Nanobody variants against an SCP2 domain-containing protein

Target, an SCP2 domain-containing protein from Cordycipitaceae: MSVSNEKIPASQLFDVINEQLSENPDEVRDAIKKGNGIFAFTIKGNSGVTDSWHVDLKSTGRVGKGIGEKPSVTVVLDEDNFTKLFLGQANPQNLFMTGKLKIKGNLMKAMALQPILQVIRVKAKL

Starting nanobody, numbered sequentially along the chain: QVKLQQSGGGLVQPGGSLRLSCAASESIFGVSLWGWYRQAPGNQRELVATILNGDSTTYADSVKGRFTISRDNAKNTVYLQMNNLEPGDTAVYYCNLLSRSRSRRLRDYWGQGTQVTVSS

Predicted complex (target, then binder):
């Protein structure tokens, strides 16, 4: 079941996150422990459409549509920078300092996004 | 297990063009995020371009307008067309695939690297 918005192609990455969380209980437990909160994302698509998702790292360990209930932090960024953030090719501090990421709520949790995303991702090295 | 085989690259004069290819050894199912990265000596590896399902692309600012990422799903292959090359584009270029294959885990797969040298 997809949570993506066709008008924001980078939102497919939320389906990736959701699949990783649903299929990897140990990674979910670790991600909940590290996150201990609800992380909301408001993404501005290249088309001009804006939409939101949340990653619940407090109870469910799942992705949902919308900002969720009482998110610990909401980050606002465009879809290109979201893709870079997911890939570990940008960090939240640099994006924030350059105005490419805006933060509502807990600043320290926003700065922890990169290590949290890395716990969710598993890399295959050959 | 998925292996990525790169081809292309080489020596080219400034203003020239090259096309890099990267083929996966087996079919990829589900969401896939292909990427090209490059690394010059003494520098960190940097993102050059990505492509998601539905041909959504992202580019580094330094290559916008000059480089084009594309994919051929029937061949499980991603391409990087590099036009108007500059000496600053000299690097080893790596392809990357982030996807879920037959395992239930999301995996990064990396190609072996291809040298691109832009020199007069």
């Amino acid at each position: 079941m997809s949570v993506s918005n066709e008008k924001i192609p980078a939102s497919q990455l939320f389906d990736v996150i959701n699949e990783q969380l649903s299929e990897n209980p140990d990674e979910v437990r670790d991600a909940i422990k590290k996150g201990n909160g609800i992380f909301a994302f408001t993404i501005k698509g290249n088309s001009g459409v804006t939409d939101s998702w949340h990653v619940d790292l407090k109870s469910t360990g799942r992705v949902g549509k919308g900002i969720g209930e009482k998110p610990s932090v909401t980050v606002v960024l465009d879809e290109d920078n979201f893709t870079k953030l997911f890939l570990g090719q940008a960090n939240p501090q640099n994006l924030f300092m350059t105005g490419k990421l805006k933060i509502k709520g807990n600043l320290m949790k926003a700065m922890a996004l990169q290590p949290i995303l890395q716990v969710i991702r598993v890399k295959a090295k050959l | 297990q998925v292996k990525l085989q790169q081809s292309g690259g080489g020596l080219v004069q400034p203003g020239g063009s090259l096309r890099l290819s990267c083929a996966a050894s087996e079919s990829i199912f589900g969401v896939s995020l292909w990427g090209w990265y490059r690394q010059a000596p003494g520098n960190q590896r940097e993102l050059v371009a990505t492509i998601l399902n539905g041909d959504s692309t992202t580019y580094a600012d330094s290559v916008k307008g000059r480089f084009t990422i594309s994919r051929d799903n029937a061949k499980n292959t991603v391409y990087l067309q590099m036009n108007n090359l500059e000496p600053g584009d000299t690097a080893v270029y790596y392809c990357n695939l982030l996807s879920r294959s037959r395992s239930r885990r999301l995996r990064d797969y990396w190609g072996q690297g291809t040298q691109v040298t832009v020199s007069s």

All structures and binding outcomes here were computed, and none was tested by experiment.

1. The S56E, Y59D, R105V, D108T variant's affinity was estimated to be lower than that of the starting template. In the template, CDR2's S56 and Y59 lay by target P9 and K84, while CDR3's R105 and D108 formed salt bridges with target E27 and R121. Valine and threonine cannot make those charge pairs, which may have mattered, but the variant had no reliable pose to show it.

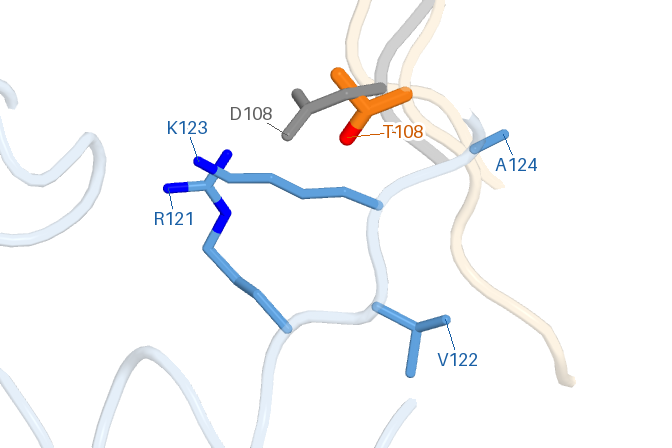
D108T near target R121 and K123, laid onto the template's pose, with the old side chain gray, the new one orange and target residues blue. Here and below, any dashes link polar atoms that lie close in one sampled model; some don't hold up in repeat predictions, and the text doesn't count them.

2. For L33Y in CDR1, the predicted consequence was much worse binding. The leucine had packed against target L87, and with tyrosine no dependable pose emerged. A large ring with a polar tip probably fitted this hydrophobic spot poorly.

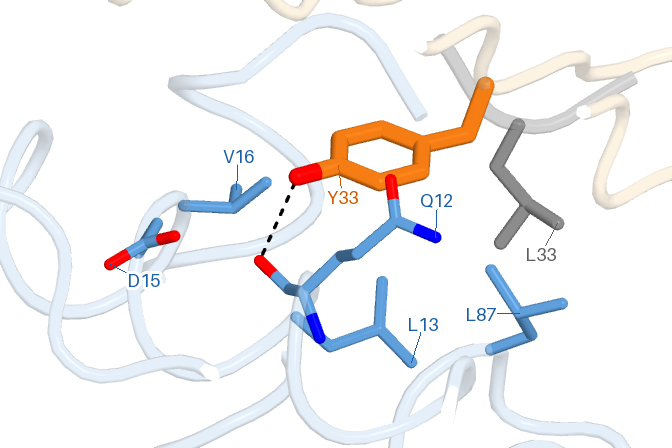
L33Y with target L13, V16 and L87.

3. N53Q, T58K and R100Y together seemed not to matter for predicted binding, and were not kept. The nanobody sat differently, and CDR2 lost the hydrogen bonds from N53 to target Q12 and from T58 to target D80. In CDR3, Y100 lay against target Q12 and V16, where arginine had only grazed E19. The new packing may have offset the lost bonds.

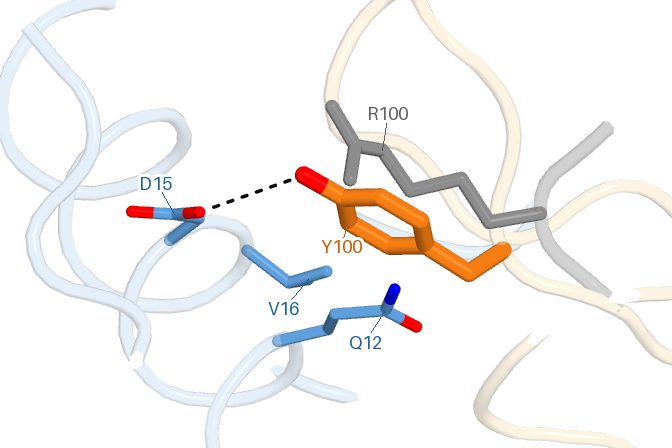
R100Y with target Q12, D15 and V16, the old binder laid onto the new pose.

4. R100L had a favorable effect on predicted binding and became the template. Leucine packed against V16 and E19 on a target helix, replacing the arginine's marginal contact. Binder R104 gained a salt bridge to target E19, while R105 lost its bridge to E27. Covering the nonpolar V16 with a nonpolar side chain plausibly supplied the gain.

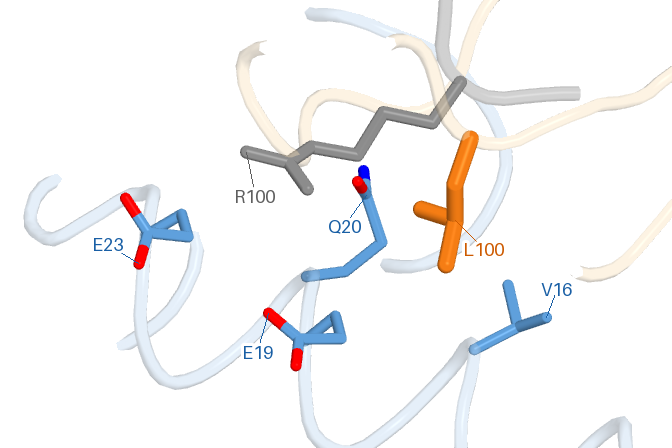
R100L with target V16, E19, Q20 and E23.

5. The G30R variant was predicted to bind about as well as the template, which stayed in place. Glycine at this CDR1 position had made no lasting contact, whereas arginine formed a salt bridge with target E19. Binder L100 came off target V16, however, so the two effects may have cancelled.

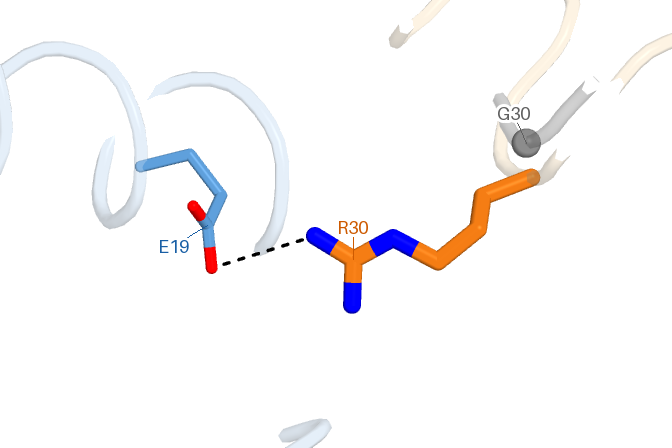
G30R with target E19.

6. Our model estimated that L33H, N53Y and L106F diminished binding. In CDR3, L106 had packed against target V16, Q20 and R121, with a backbone hydrogen bond to Q20. In a different pose, F106 met target L13, F86 and L87 instead and bonded backbone to backbone with A124. H33 contacted target L87 and Q89, and Y53 traded the bond to Q12 for packing on P9. The new contacts alone did not explain the decline.

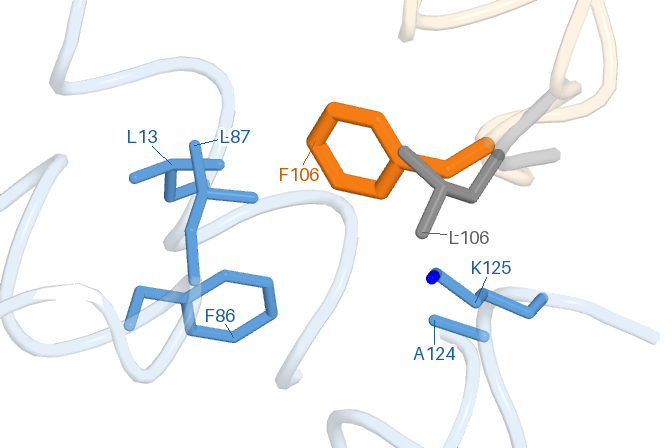
L106F with target L13, F86, L87 and A124, the old binder laid onto the new pose.

7. The L106R variant's estimated affinity was lower than the template's. Arginine gave up the leucine's packing and its bond to target Q20, only brushing A124 and K125. Neighboring binder residues also let go: R104 of target E19 and E23, and R105 of N24. This suggested that leucine anchored the loop at a partly nonpolar site, where nearby target R121 and K123 would also disfavor a positive charge.

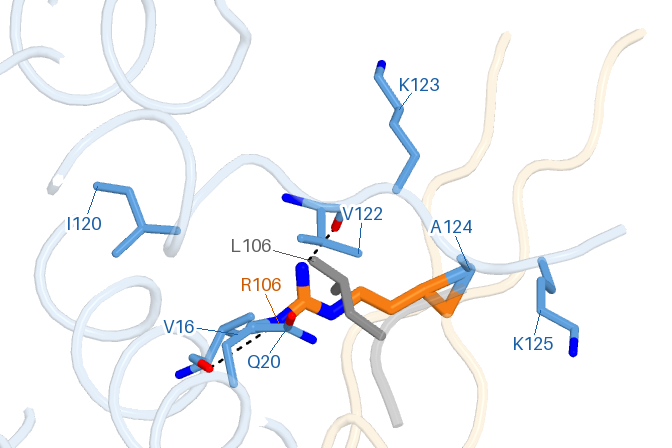
L106R with target V16, Q20, A124 and K125.

8. With V31P, N53E, T57S and L106Y, predicted binding worsened sharply, and the model could not place the nanobody with confidence. The changes replaced V31, which had rested on target Q12 and V16, N53, which had bonded to Q12, T57 at the edge of target D80, and the well-packed L106. Losing that leucine was a plausible contributor, though proline could also have distorted CDR1.

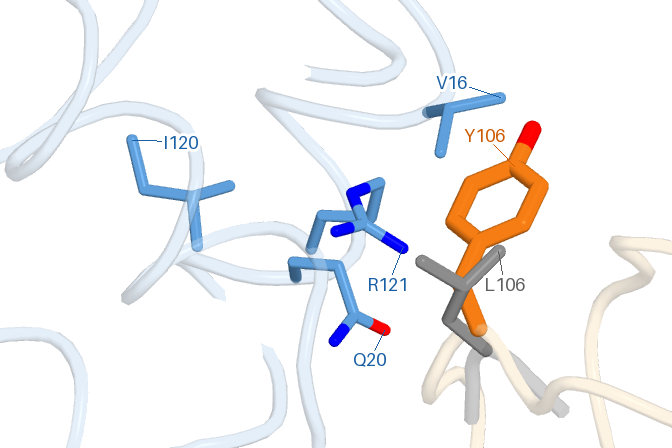
L106Y with target V16, Q20, I120 and R121, laid onto the template's pose.

9. L100R, S101T and R104G, all in CDR3, seemed to hurt predicted binding. The restored R100 formed salt bridges with target E19 and E23 but lacked the leucine's packing on V16. G104 lost the arginine's hold on those glutamates, and position 101 stayed out of contact. Binder Y109 reached target A124, while L106 lost its bond to Q20. The new charge pairs apparently did not repay these losses.

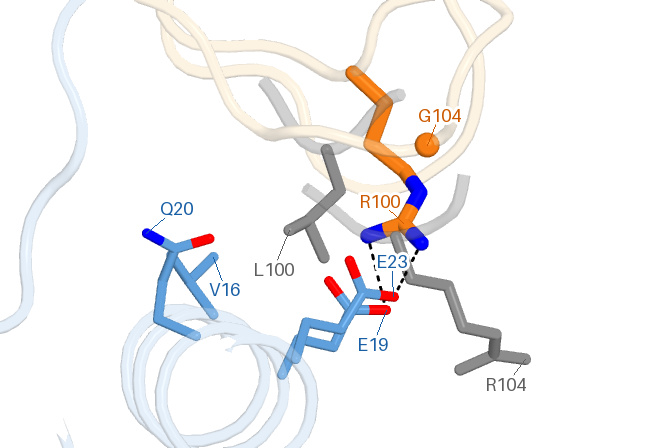
L100R and R104G with target V16, E19, Q20 and E23.

10. The computed effect of N53D, S56G, R104G and R107E was strongly unfavorable for binding, with no trustworthy pose. Binder N53, S56 and R104 had engaged target Q12, P9 and the E19/E23 pair, respectively, while R107 had no stable partner. Removing two positive charges and adding two negative ones may have suited this acidic helix poorly.

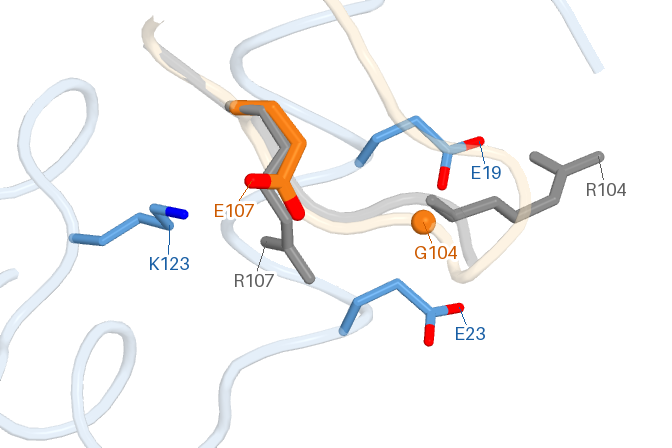
R104G and R107E with target E19, E23 and K123, laid onto the template's pose.

11. The V31Y, N53D, S56G variant was predicted to bind far worse, and its placement was again uncertain. Tyrosine may have been too bulky where valine had met target Q12 and V16. An acid at binder position 53 had also appeared in variants 8 and 10, likewise without a reliable pose, but never as the only change.

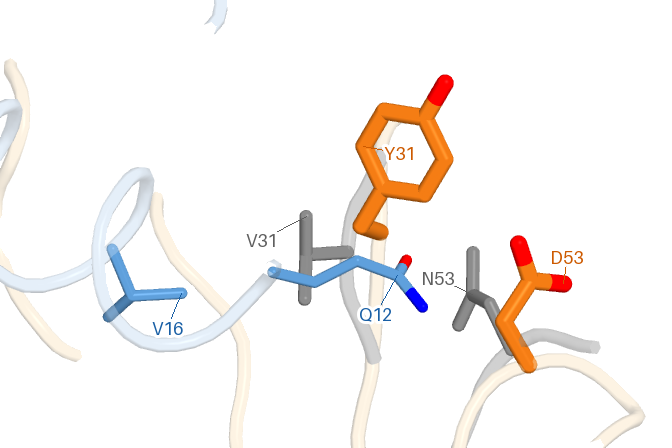
V31Y and N53D with target Q12 and V16, laid onto the template's pose.

12. Our model estimated that L33I, L52F, S56G and R104G boosted binding, and this variant became the template. In CDR2, F52 packed against target P9, A10, Q12 and L13, which leucine had only skimmed, and I33 moved from target L87 to L13. Both glycines gave up most of their predecessors' contact. Binder T50, T57 and D61 gained target T83, N46 and K100 as partners, while V31 left V16 and L106 lost its bond to Q20. A broad ring covering that largely nonpolar patch was an attractive explanation, but no variant isolated it.

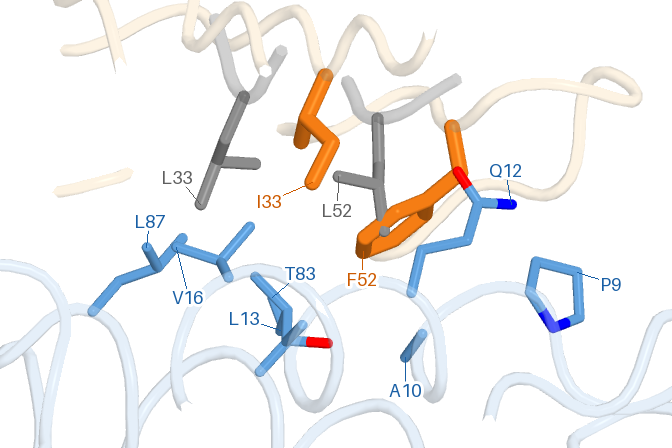
L52F and L33I with target P9, A10, Q12, L13 and L87.

13. The T57R variant's affinity was estimated to be close to the template's, and the change was dropped. A backbone hydrogen bond to N46, in a target loop, gave way to faint contact with N46 and D80. Binder L47 and F52 gained packing on target L87 and T83, perhaps in compensation.

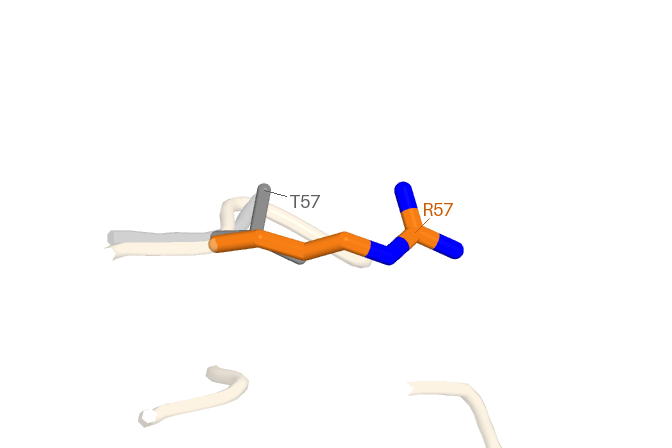
T57R, with no target residue close enough to be drawn.

14. For I33L, F52I, G56A and L106F, the prediction was much worse binding, with no credible pose. The variant lost the F52 ring over target P9, A10, Q12 and L13, and replaced L106 at target V16 and Q20. It also altered I33 against target L13 and G56 beside P9. All the new residues were nonpolar, suggesting that shape mattered as well as hydrophobicity.

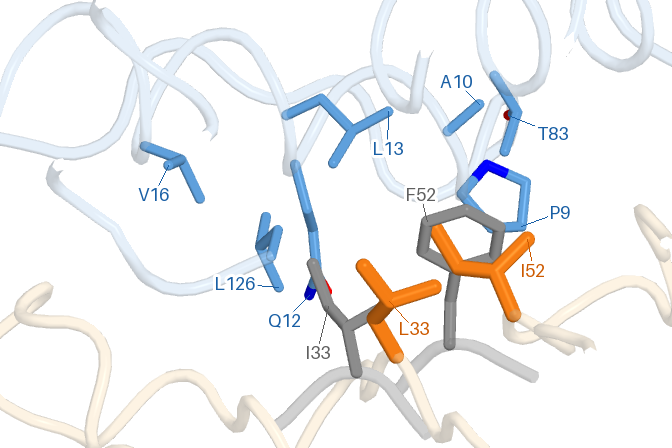
F52I and I33L with target P9, A10, Q12 and L13.

15. G30R, S32I and G104I seemed to help predicted binding and were carried into the template. Binder positions 30 and 32 had lacked steady partners; now R30 formed a salt bridge with target E19 and I32 packed against V16. Where glycine had hardly reached E19, I104 lay along target E19 and E23, with a backbone hydrogen bond to Q20. The pose shifted: I33 moved from target L13 to L87, F52 replaced T50 against T83, and T58 bonded to D80, while N53 lost its bond to Q12. Since G30R alone had been neutral earlier, the isoleucines may have contributed more, though the three were not separated here.

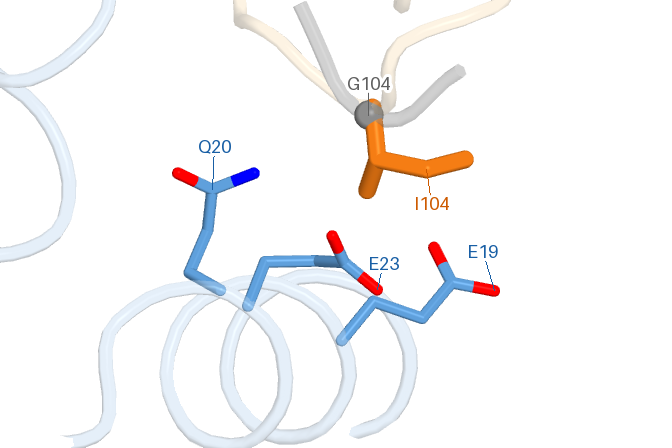
G104I with target E19, Q20 and E23, the old binder laid onto the new pose.

16. I32Q, N53W and L100H had a strongly unfavorable effect on predicted binding. Polar Q32 lost the isoleucine's contact with target V16. W53 packed against target Q12 and V16 and made a backbone bond to Q12, while H100 bonded to E19; both positions had previously made only light contact. The pose shifted, bringing binder L47, T50 and R107 new packing, but I33 left target L87, T58 lost its bond to D80 and I104 left E19. The added contacts may have come at the cost of better-fitting ones.

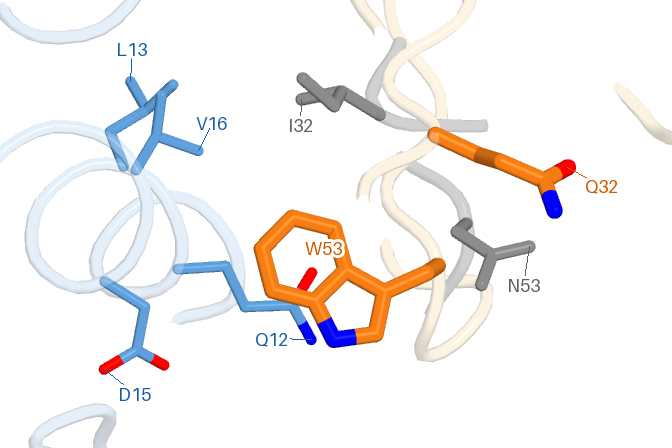
N53W and I32Q with target Q12, L13, D15 and V16.

Variant 15 was the best design overall, carrying G30R, S32I, L33I, L52F, S56G, R100L and R104I relative to the start. It was predicted to bind far better than the starting nanobody, with moderate confidence in the interface.

Final sequence: QVKLQQSGGGLVQPGGSLRLSCAASESIFRVIIWGWYRQAPGNQRELVATIFNGDGTTYADSVKGRFTISRDNAKNTVYLQMNNLEPGDTAVYYCNLLSLSRSIRLRDYWGQGTQVTVSS

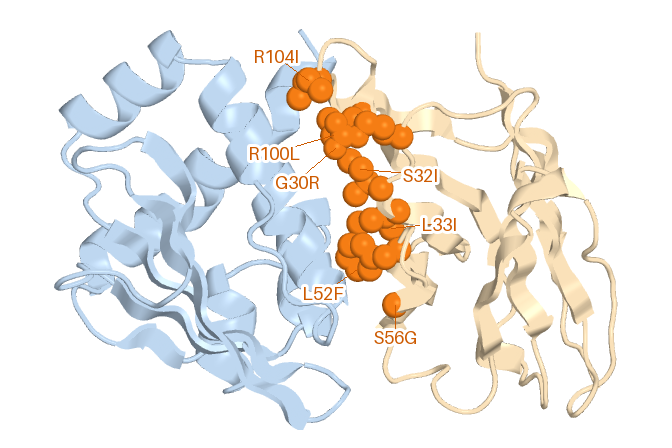
The final complex, with the target pale blue, the binder pale orange and side chains that differ from the start as orange spheres.

The predictions favored well-fitted nonpolar side chains against the target's helices. The final interface rested on binder F52 over target P9, A10, Q12, L13 and T83, I32 on V16, I33 on L87, L98 on F86, I104 along E19 and E23, and L106 against Q20 and A124. Framework Y37 and L47 met target Q89, and polar support came from T58 with target D80 and R30 with E19. R100L was the only change to improve predicted binding alone, although its contacts later became slight.

The predictions argued against tyrosine at binder position 33 and arginine at 106. Less directly, because other changes came with them, they disfavored aromatics at 106, acids at 53, and giving up F52 or I32. New salt bridges to the target's glutamates did not suffice, so the modelled preference was for an aromatic at 52 and aliphatic residues at 32, 33, 100, 104 and 106.